User: How can a small helical binder hold on to a surface that mixes aromatic rings with charged side chains? My target is a bacterial 7,8-dihydroneopterin aldolase, and the binder has 64 residues.

Target: MARRSKSSSDVIRLHNAVFYAYHGVLSDEQTLGGKFEVDVDLHCDLSRGARSDNLRQTVNYERVYESINKLVLGRKYYLIEALAETIADGLLRDFKKISKVVVRVRKPSAPVKGVIDYVEVEIARERK

Starting binder: SYEEKAENAVLFMFQYLIAYKDEAGSPEYKEAKRLLEEFKRTGDPKVLKQMIQFMREQRERLNQ

Computed backbone of the complex, before any changes:
Amino acid sequence: MARRSKSSSDVIRLHNAVFYAYHGVLSDEQTLGGKFEVDVDLHCDLSRGARSDNLRQTVNYERVYESINKLVLGRKYYLIEALAETIADGLLRDFKKISKVVVRVRKPSAPVKGVIDYVEVEIARERK
Amino acid sequence: SYEEKAENAVLFMFQYLIAYKDEAGSPEYKEAKRLLEEFKRTGDPKVLKQMIQFMREQRERLNQ
Repeated sequence: MARRSKSSSDVIRLHNAVFYAYHGVLSDEQTLGGKFEVDVDLHCDLSRGARSDNLRQTVNYERVYESINKLVLGRKYYLIEALAETIADGLLRDFKKISKVVVRVRKPSAPVKGVIDYVEVEIARERK
Repeated sequence: SYEEKAENAVLFMFQYLIAYKDEAGSPEYKEAKRLLEEFKRTGDPKVLKQMIQFMREQRERLNQ
């Protein structure tokens, strides 16, 4: 008898969602703000939505964007890894079909440092 | 630059309207929508100043 196959993990990616916000520890970051770039990789089984062509059987990426947007604007964080953690936790909480999420947050770098273009954190969180 | 400030303000106002669409009847939401629509139509620097002020007010509310 067939025992069960491990479900293959498909992915939806939202690439480079850009937000203006006031995250950071530096005074200028908190008063002047800056652009923040967010990627999310949403691991979920897409087979049912793909076969049915039914929005209820997939993860609605417009609602994902709206959720990220609200989390980014909803409060200030000193550390972009805390922002990334909040995004990952919120997406897993609100979108039950997501089995794993990878969040990348990029913050603008100061030009005078000229040595790097940006700082990026990447975190991955799985549904337990 | 002016262009960069305008782009940042338009981006912020757009994100605000998406984030608070459940409160579309509020005076703050209606003002944000009016300012963004007027700036997109006219490019008026006075409207840009108003959008930047709106952004500052939202920032200050997060500090409270």

Expert: It needs to cover the nonpolar groups while leaving the polar ones a partner or access to water. All structures and binding effects here are computed, not measured.

On the binder's first helix, N8, L11 and F12 gather around target Y20, Q15 hydrogen-bonds to that residue's backbone, and I18 and A19 lie against a target helix. Binder K21 pairs with target E66. The binder's third helix and tail reach target Y20, Y22, T31 and K76.

User: After Q58->Y, how well does this binder bind?

Expert: Probably far less well. Q58, on the third helix, has no lasting contact with the target. The mutant cannot be placed reliably, so no contacts explain the drop. The starting design stays.

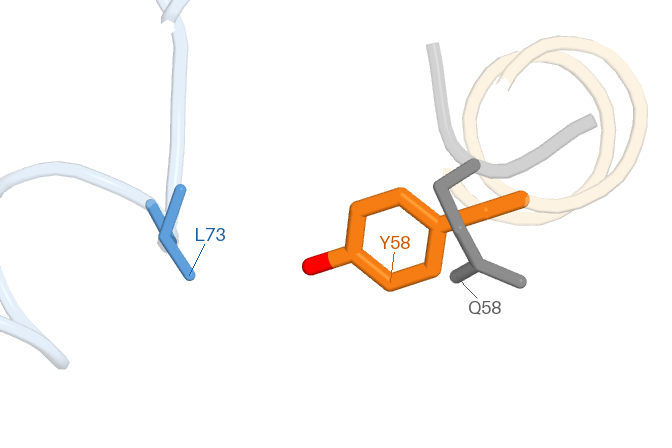
Q58->Y overlaid on the earlier pose near target L73, with the old side chain gray, the new one orange and target residues blue. Dashes in these pictures mark polar contacts in a single prediction; the discussion ignores those that don't recur across predictions.

User: How does F14->E alter the interaction?

Expert: It is predicted to enhance it. Neither side chain at this first-helix position keeps a target contact, so the cause is unclear, though glutamate may suit a position facing water. This mutant becomes the best design so far.

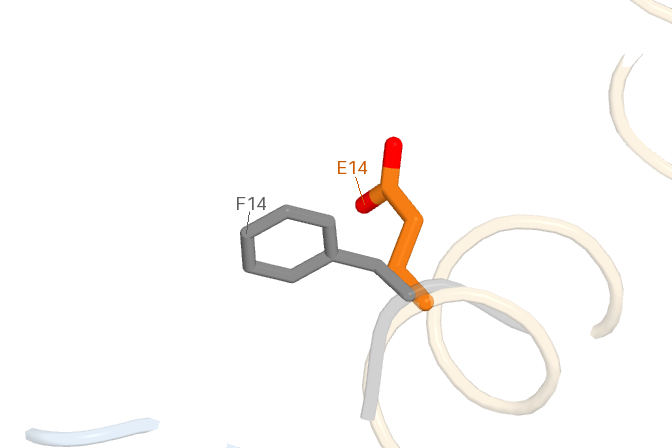
F14->E, with no target residue near enough to show.

User: Would A19->S hurt how the binder sticks?

Expert: Yes, it's predicted to hurt. Alanine, late in the first helix, rests against target K70, while serine hydrogen-bonds to target N69 instead. That bond may not repay the cost of taking a hydroxyl out of water. A19 stays.

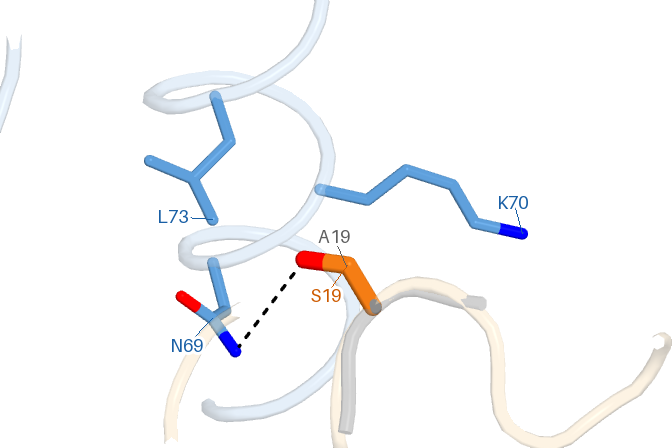
A19->S beside target N69, K70 and L73.

User: Tell me whether N8->M affects binding.

Expert: It seems to: predicted binding weakens. Both side chains lie against target Y20, but binder F12 loses its contact with that ring. Methionine may disturb the neighboring fit, and N8 is kept.

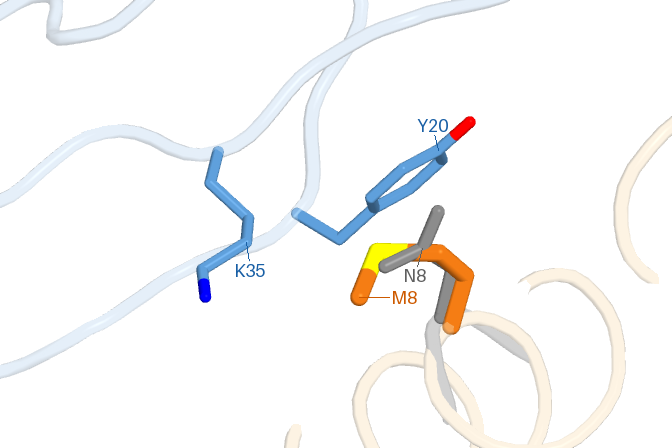
N8->M with target Y20 and K35.

User: Is the L11->I mutant worth pursuing?

Expert: Not for binding, which is predicted to be about unchanged. Leucine reaches from the first helix to target V18, F19, Y20 and K35. Isoleucine keeps only F19, and binder K21 comes near the similarly charged target R63. The contacts don't explain why this costs so little. L11 remains.

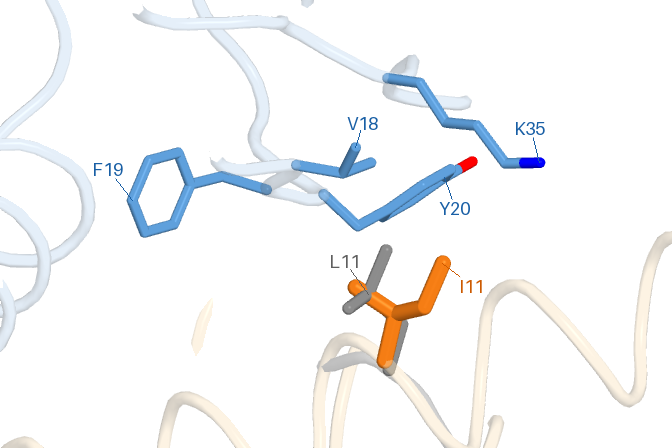
L11->I with target V18, F19, Y20 and K35.

User: Tell me what Q15->R does to affinity.

Expert: It lowers predicted affinity sharply. Glutamine nestles among target F19, Y20, N69 and L73, hydrogen-bonding to the Y20 backbone while its own backbone bonds to N69. The mutant has no dependable pose, perhaps because arginine is too long and charged for that niche. Q15 stays.

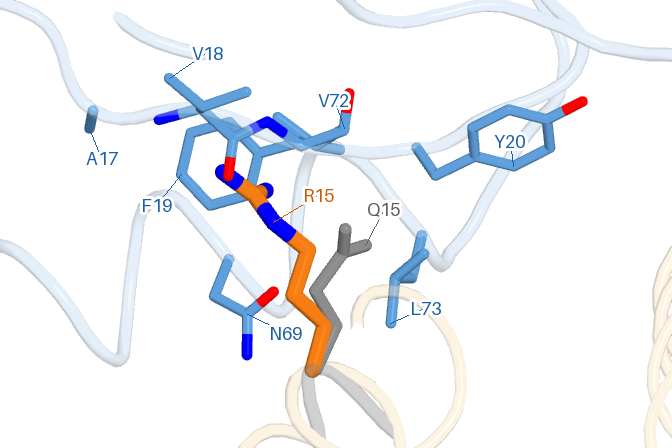
Q15->R overlaid on the earlier pose, among target F19, Y20, N69 and L73.

User: How well does the binder bind after N8->Q?

Expert: Probably less well than the best design so far. Glutamine keeps asparagine's contact with target Y20 and adds a hydrogen bond to it, so the contacts leave the loss unexplained. The substitution is dropped.

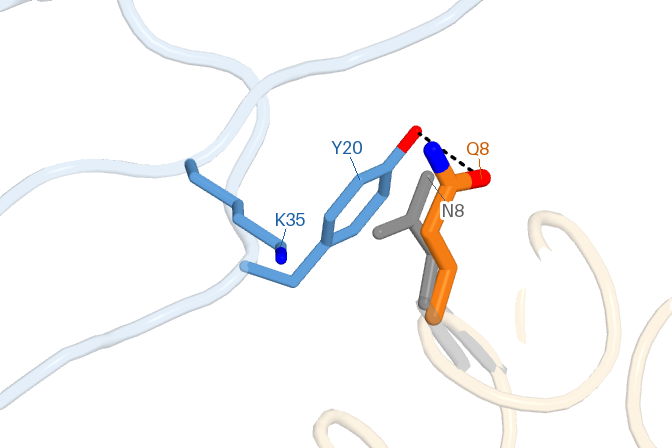
N8->Q beside target Y20 and K35.

User: State how N8->L, I18->G, M55->A and R59->N together alter the interaction.

Expert: The modelled interaction is diminished. L8 adds target K35 to the Y20 contact, but binder E7 loses its salt bridge to that lysine. G18 gives up packing against target Y65 and E66, and A55 against target Y20. N59 keeps target Y22 and trades T31 for hydrogen bonds to target K76 and the Q30 backbone. Lost nonpolar bulk may matter, but no substitution is isolated, and none is kept.

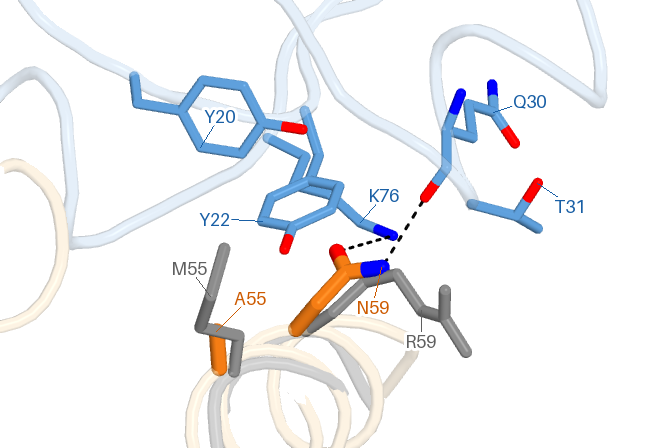
R59->N and M55->A with target Y20, Y22, Q30, T31 and K76.

User: Would I18->T, Q50->E, Q53->E and M55->V hurt?

Expert: Yes, they're predicted to hurt badly, leaving no reliable pose. Q50 and Q53, on the third helix, have no stable target contacts, whereas I18 and M55 cover target Y65 and Y20 respectively. Shrinking those two is a plausible but unproven cause. All four are discarded.

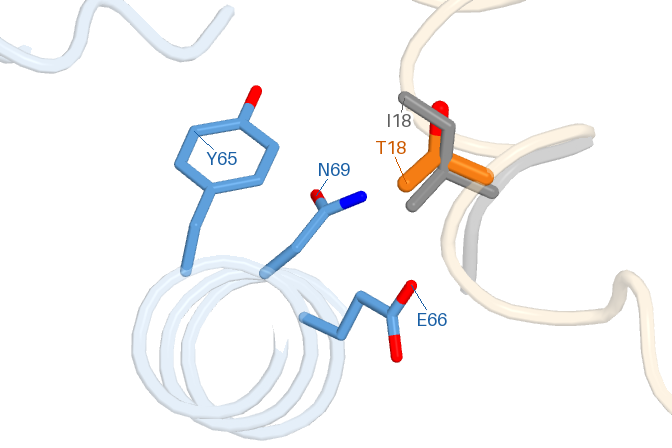
I18->T with target Y65, E66 and N69.

User: Does I18->L affect binding?

Expert: It seems to: predicted binding improves. Leucine retains isoleucine's contacts with target Y65 and E66 and also reaches N69, although binder F12 leaves target Y20. Branching farther from the backbone may fit this target helix better. L18 joins E14 in the best design so far.

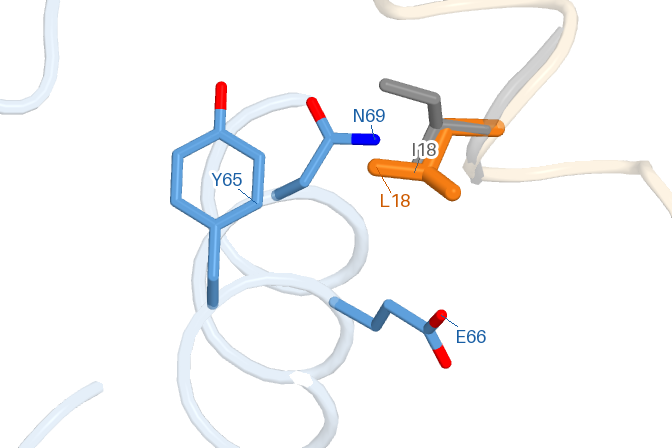
I18->L with target Y65, E66 and N69.

User: Is a mutant with Y16->F, K21->P, M55->P and R59->W worth pursuing?

Expert: No, it is expected to bind far worse. Position 16 still only grazes target L73, P21 loses the salt bridge to target E66, and P55 shifts from target Y20 to Y22. W59 gives up target T31 but spreads over Y22, L73, K76 and their neighbors, while binder N63 loses its bond to target K76. Proline may also distort the third helix, though the effects can't be separated. Nothing carries forward.

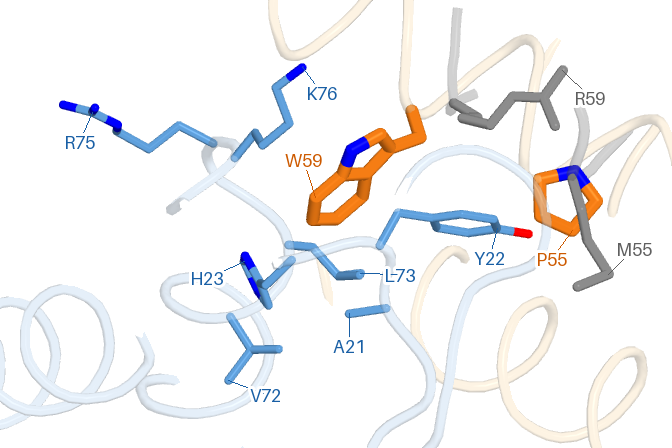
R59->W and M55->P near target Y22, L73, R75 and K76.

User: What do Q15->V, A19->E, K21->H and N63->E do to affinity?

Expert: They greatly lower predicted affinity, and no trustworthy pose emerges. The original residues engage the target's Y20 backbone, K70, E66 and K76 respectively. Valine cannot make glutamine's side-chain hydrogen bond, and histidine is a poor substitute in a salt bridge, but any of the four could contribute. The set is dropped.

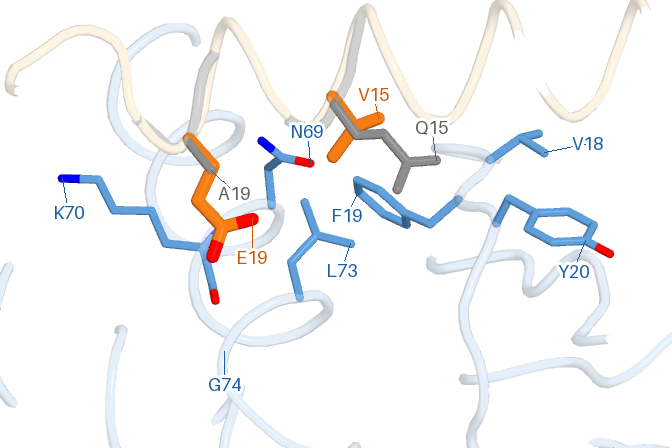
Q15->V and A19->E overlaid on the earlier pose, near target F19, Y20, N69, K70 and L73.

User: After Q58->Y on the best design so far, how well does it bind?

Expert: Probably better than before. Where glutamine has no regular partner, tyrosine hydrogen-bonds to the backbone of target L73, though binder L62 loses contact with target R75. The same substitution is strongly disfavored in the starting design, so its effect appears to depend on E14, L18 or both. Y58 is kept.

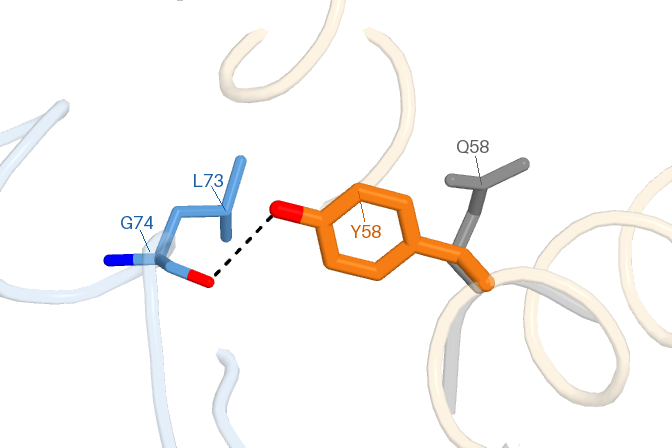
Q58->Y with target L73 and G74.

User: State how M55->I alters the interaction.

Expert: It is predicted to be greatly diminished. Methionine reaches from the third helix to target Y20, whereas isoleucine meets Y22. Some new contacts form elsewhere, but binder L11 leaves target V18 and F19. The shorter, branched side chain may change how both helices sit. M55 stays.

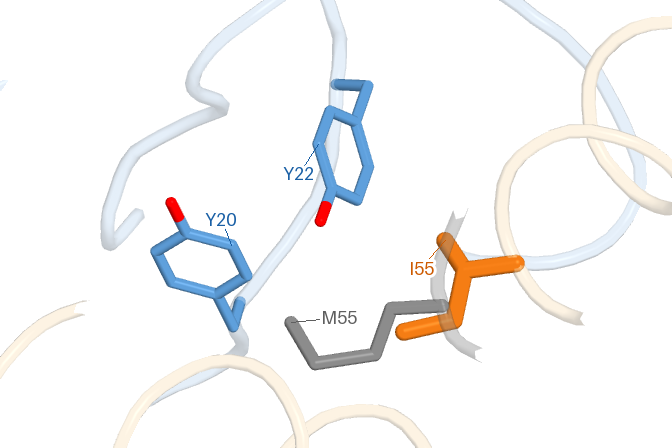
M55->I with target Y20 and Y22.

User: Would L18->Y, K21->R, R59->H and L62->F hurt binding?

Expert: Yes, a large loss is predicted. R21 preserves the salt bridge, but Y18 loses target N69, H59 loses target T31, and F62 moves from target K76 to G74 and R75. Binder A19 also leaves target K70, and binder D22 nears target E66, where the like charges may repel. No single cause is identifiable, and none of the four is kept.

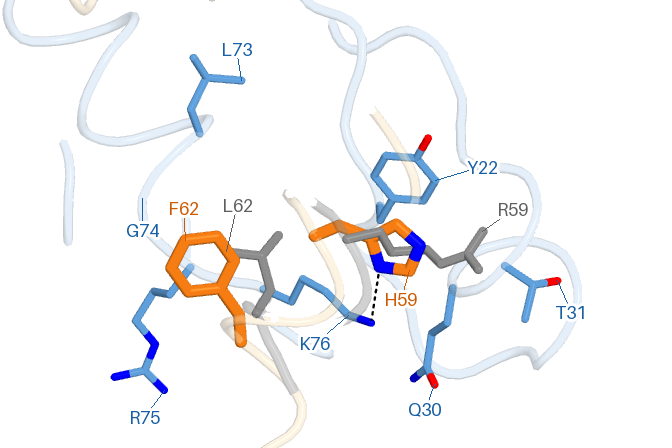
L62->F and R59->H near target Y22, T31, G74, R75 and K76.

User: Tell me whether K49->E, Q53->E, R59->A and N63->V affect binding.

Expert: They seem to: computed binding improves. Positions 49 and 53 lack steady target contacts before and after. A59 gives up target T31 but keeps Y22, and its backbone bonds to target K76. Position 63 goes from resting against that lysine to a hydrogen bond between their backbones, and binder L62 and Q64 gain contacts with target R75. The tail may settle better along this target loop. Credit belongs to the group, and all four carry forward.

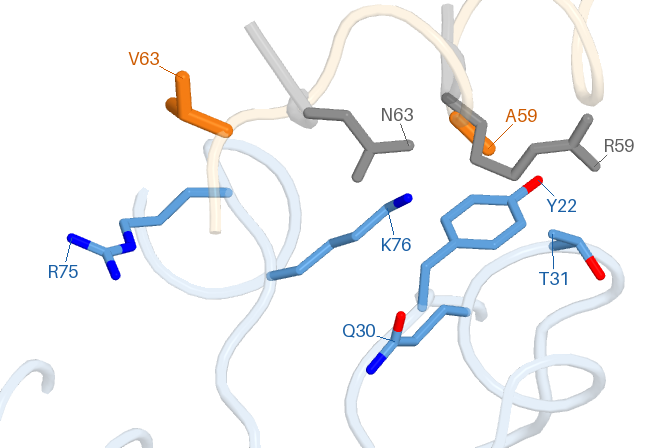
R59->A and N63->V near target Y22, T31, R75 and K76.

User: Is N8->I worth pursuing?

Expert: Not for binding; the prediction is about the same. Isoleucine touches target Y20 as asparagine does, while binder L11 loses target V18, F19 and Y20. Why that is tolerated isn't evident from the contacts. N8 remains.

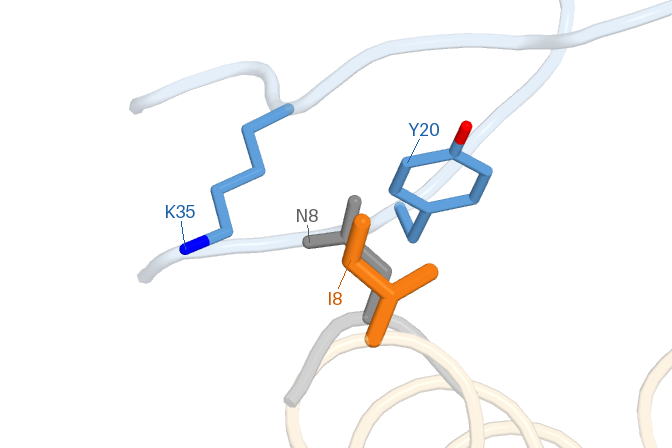
N8->I with target Y20 and K35.

User: Tell me what L62->H does to affinity.

Expert: It is expected to lower it. Leucine, in the tail, fits against target Y22, R75 and K76, while histidine only brushes that loop. Binder V63 and Q64 lose their backbone hydrogen bonds, and Y58 its packing against target L73. Leucine may act as a nonpolar anchor for the tail, and it stays.

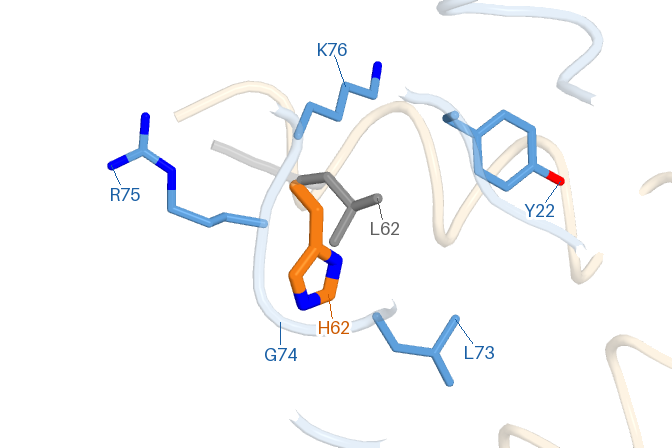
L62->H near target Y22, L73, R75 and K76.

User: After A19->Y, how well does it bind?

Expert: Probably less well. Tyrosine keeps alanine's contact with target K70 and adds L73 and G74, but binder Q15 loses its contact with target L73. The ring may compete with an existing fit, so A19 is retained.

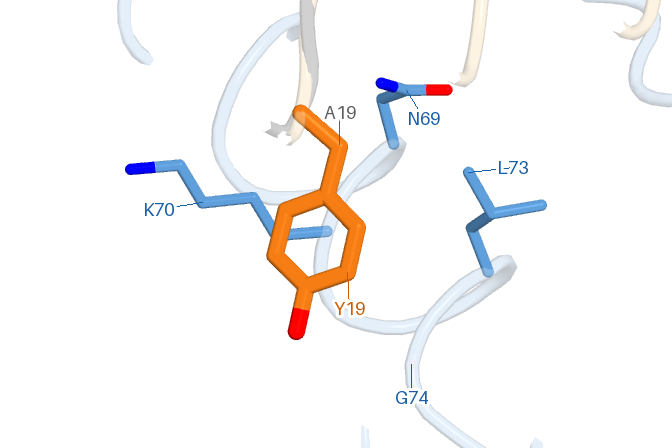
A19->Y with target N69, K70, L73 and G74.

User: Which design is best overall?

Expert: The one carrying F14->E, I18->L, K49->E, Q53->E, Q58->Y, R59->A and N63->V. It is predicted to bind far better than the start, with a confidently modelled interface.

Final binder: SYEEKAENAVLFMEQYLLAYKDEAGSPEYKEAKRLLEEFKRTGDPKVLEQMIEFMREYAERLVQ

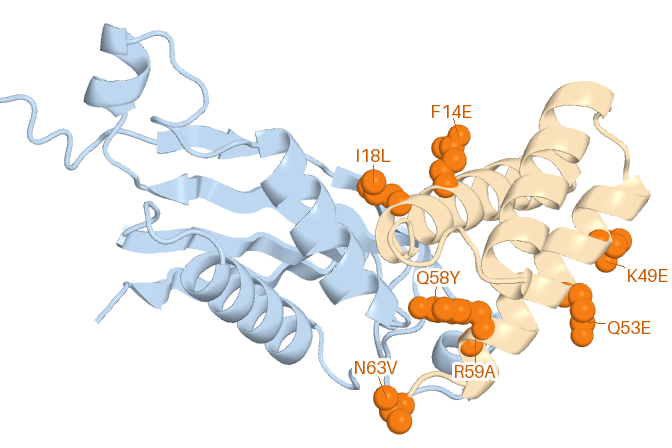
The final complex, with the target pale blue, the binder pale orange and side chains that differ from the start as orange spheres.

User: What does this target want from a binder?

Expert: On the binder's first helix, the predictions favor glutamine at 15 to bond with the target's Y20 backbone, leucine at 18 against target Y65, E66 and N69, and a small nonpolar alanine at 19. Glutamate is preferred to phenylalanine at 14, and nothing tried improves on N8 or L11. Just past the helix, K21 supplies a positive partner for target E66.

On the third helix and tail, they favor flexible methionine at 55 against target Y20, tyrosine at 58 to reach the target's L73 backbone once E14 and L18 are present, and leucine at 62. A59 and V63 make backbone bonds to target K76, but are supported only as a group with E49 and E53.

The predictions argue against arginine at 15, serine or tyrosine at 19, methionine or glutamine at 8, isoleucine at 55 and histidine at 62. They favor preserving the fit of neighboring residues over simply adding contacts.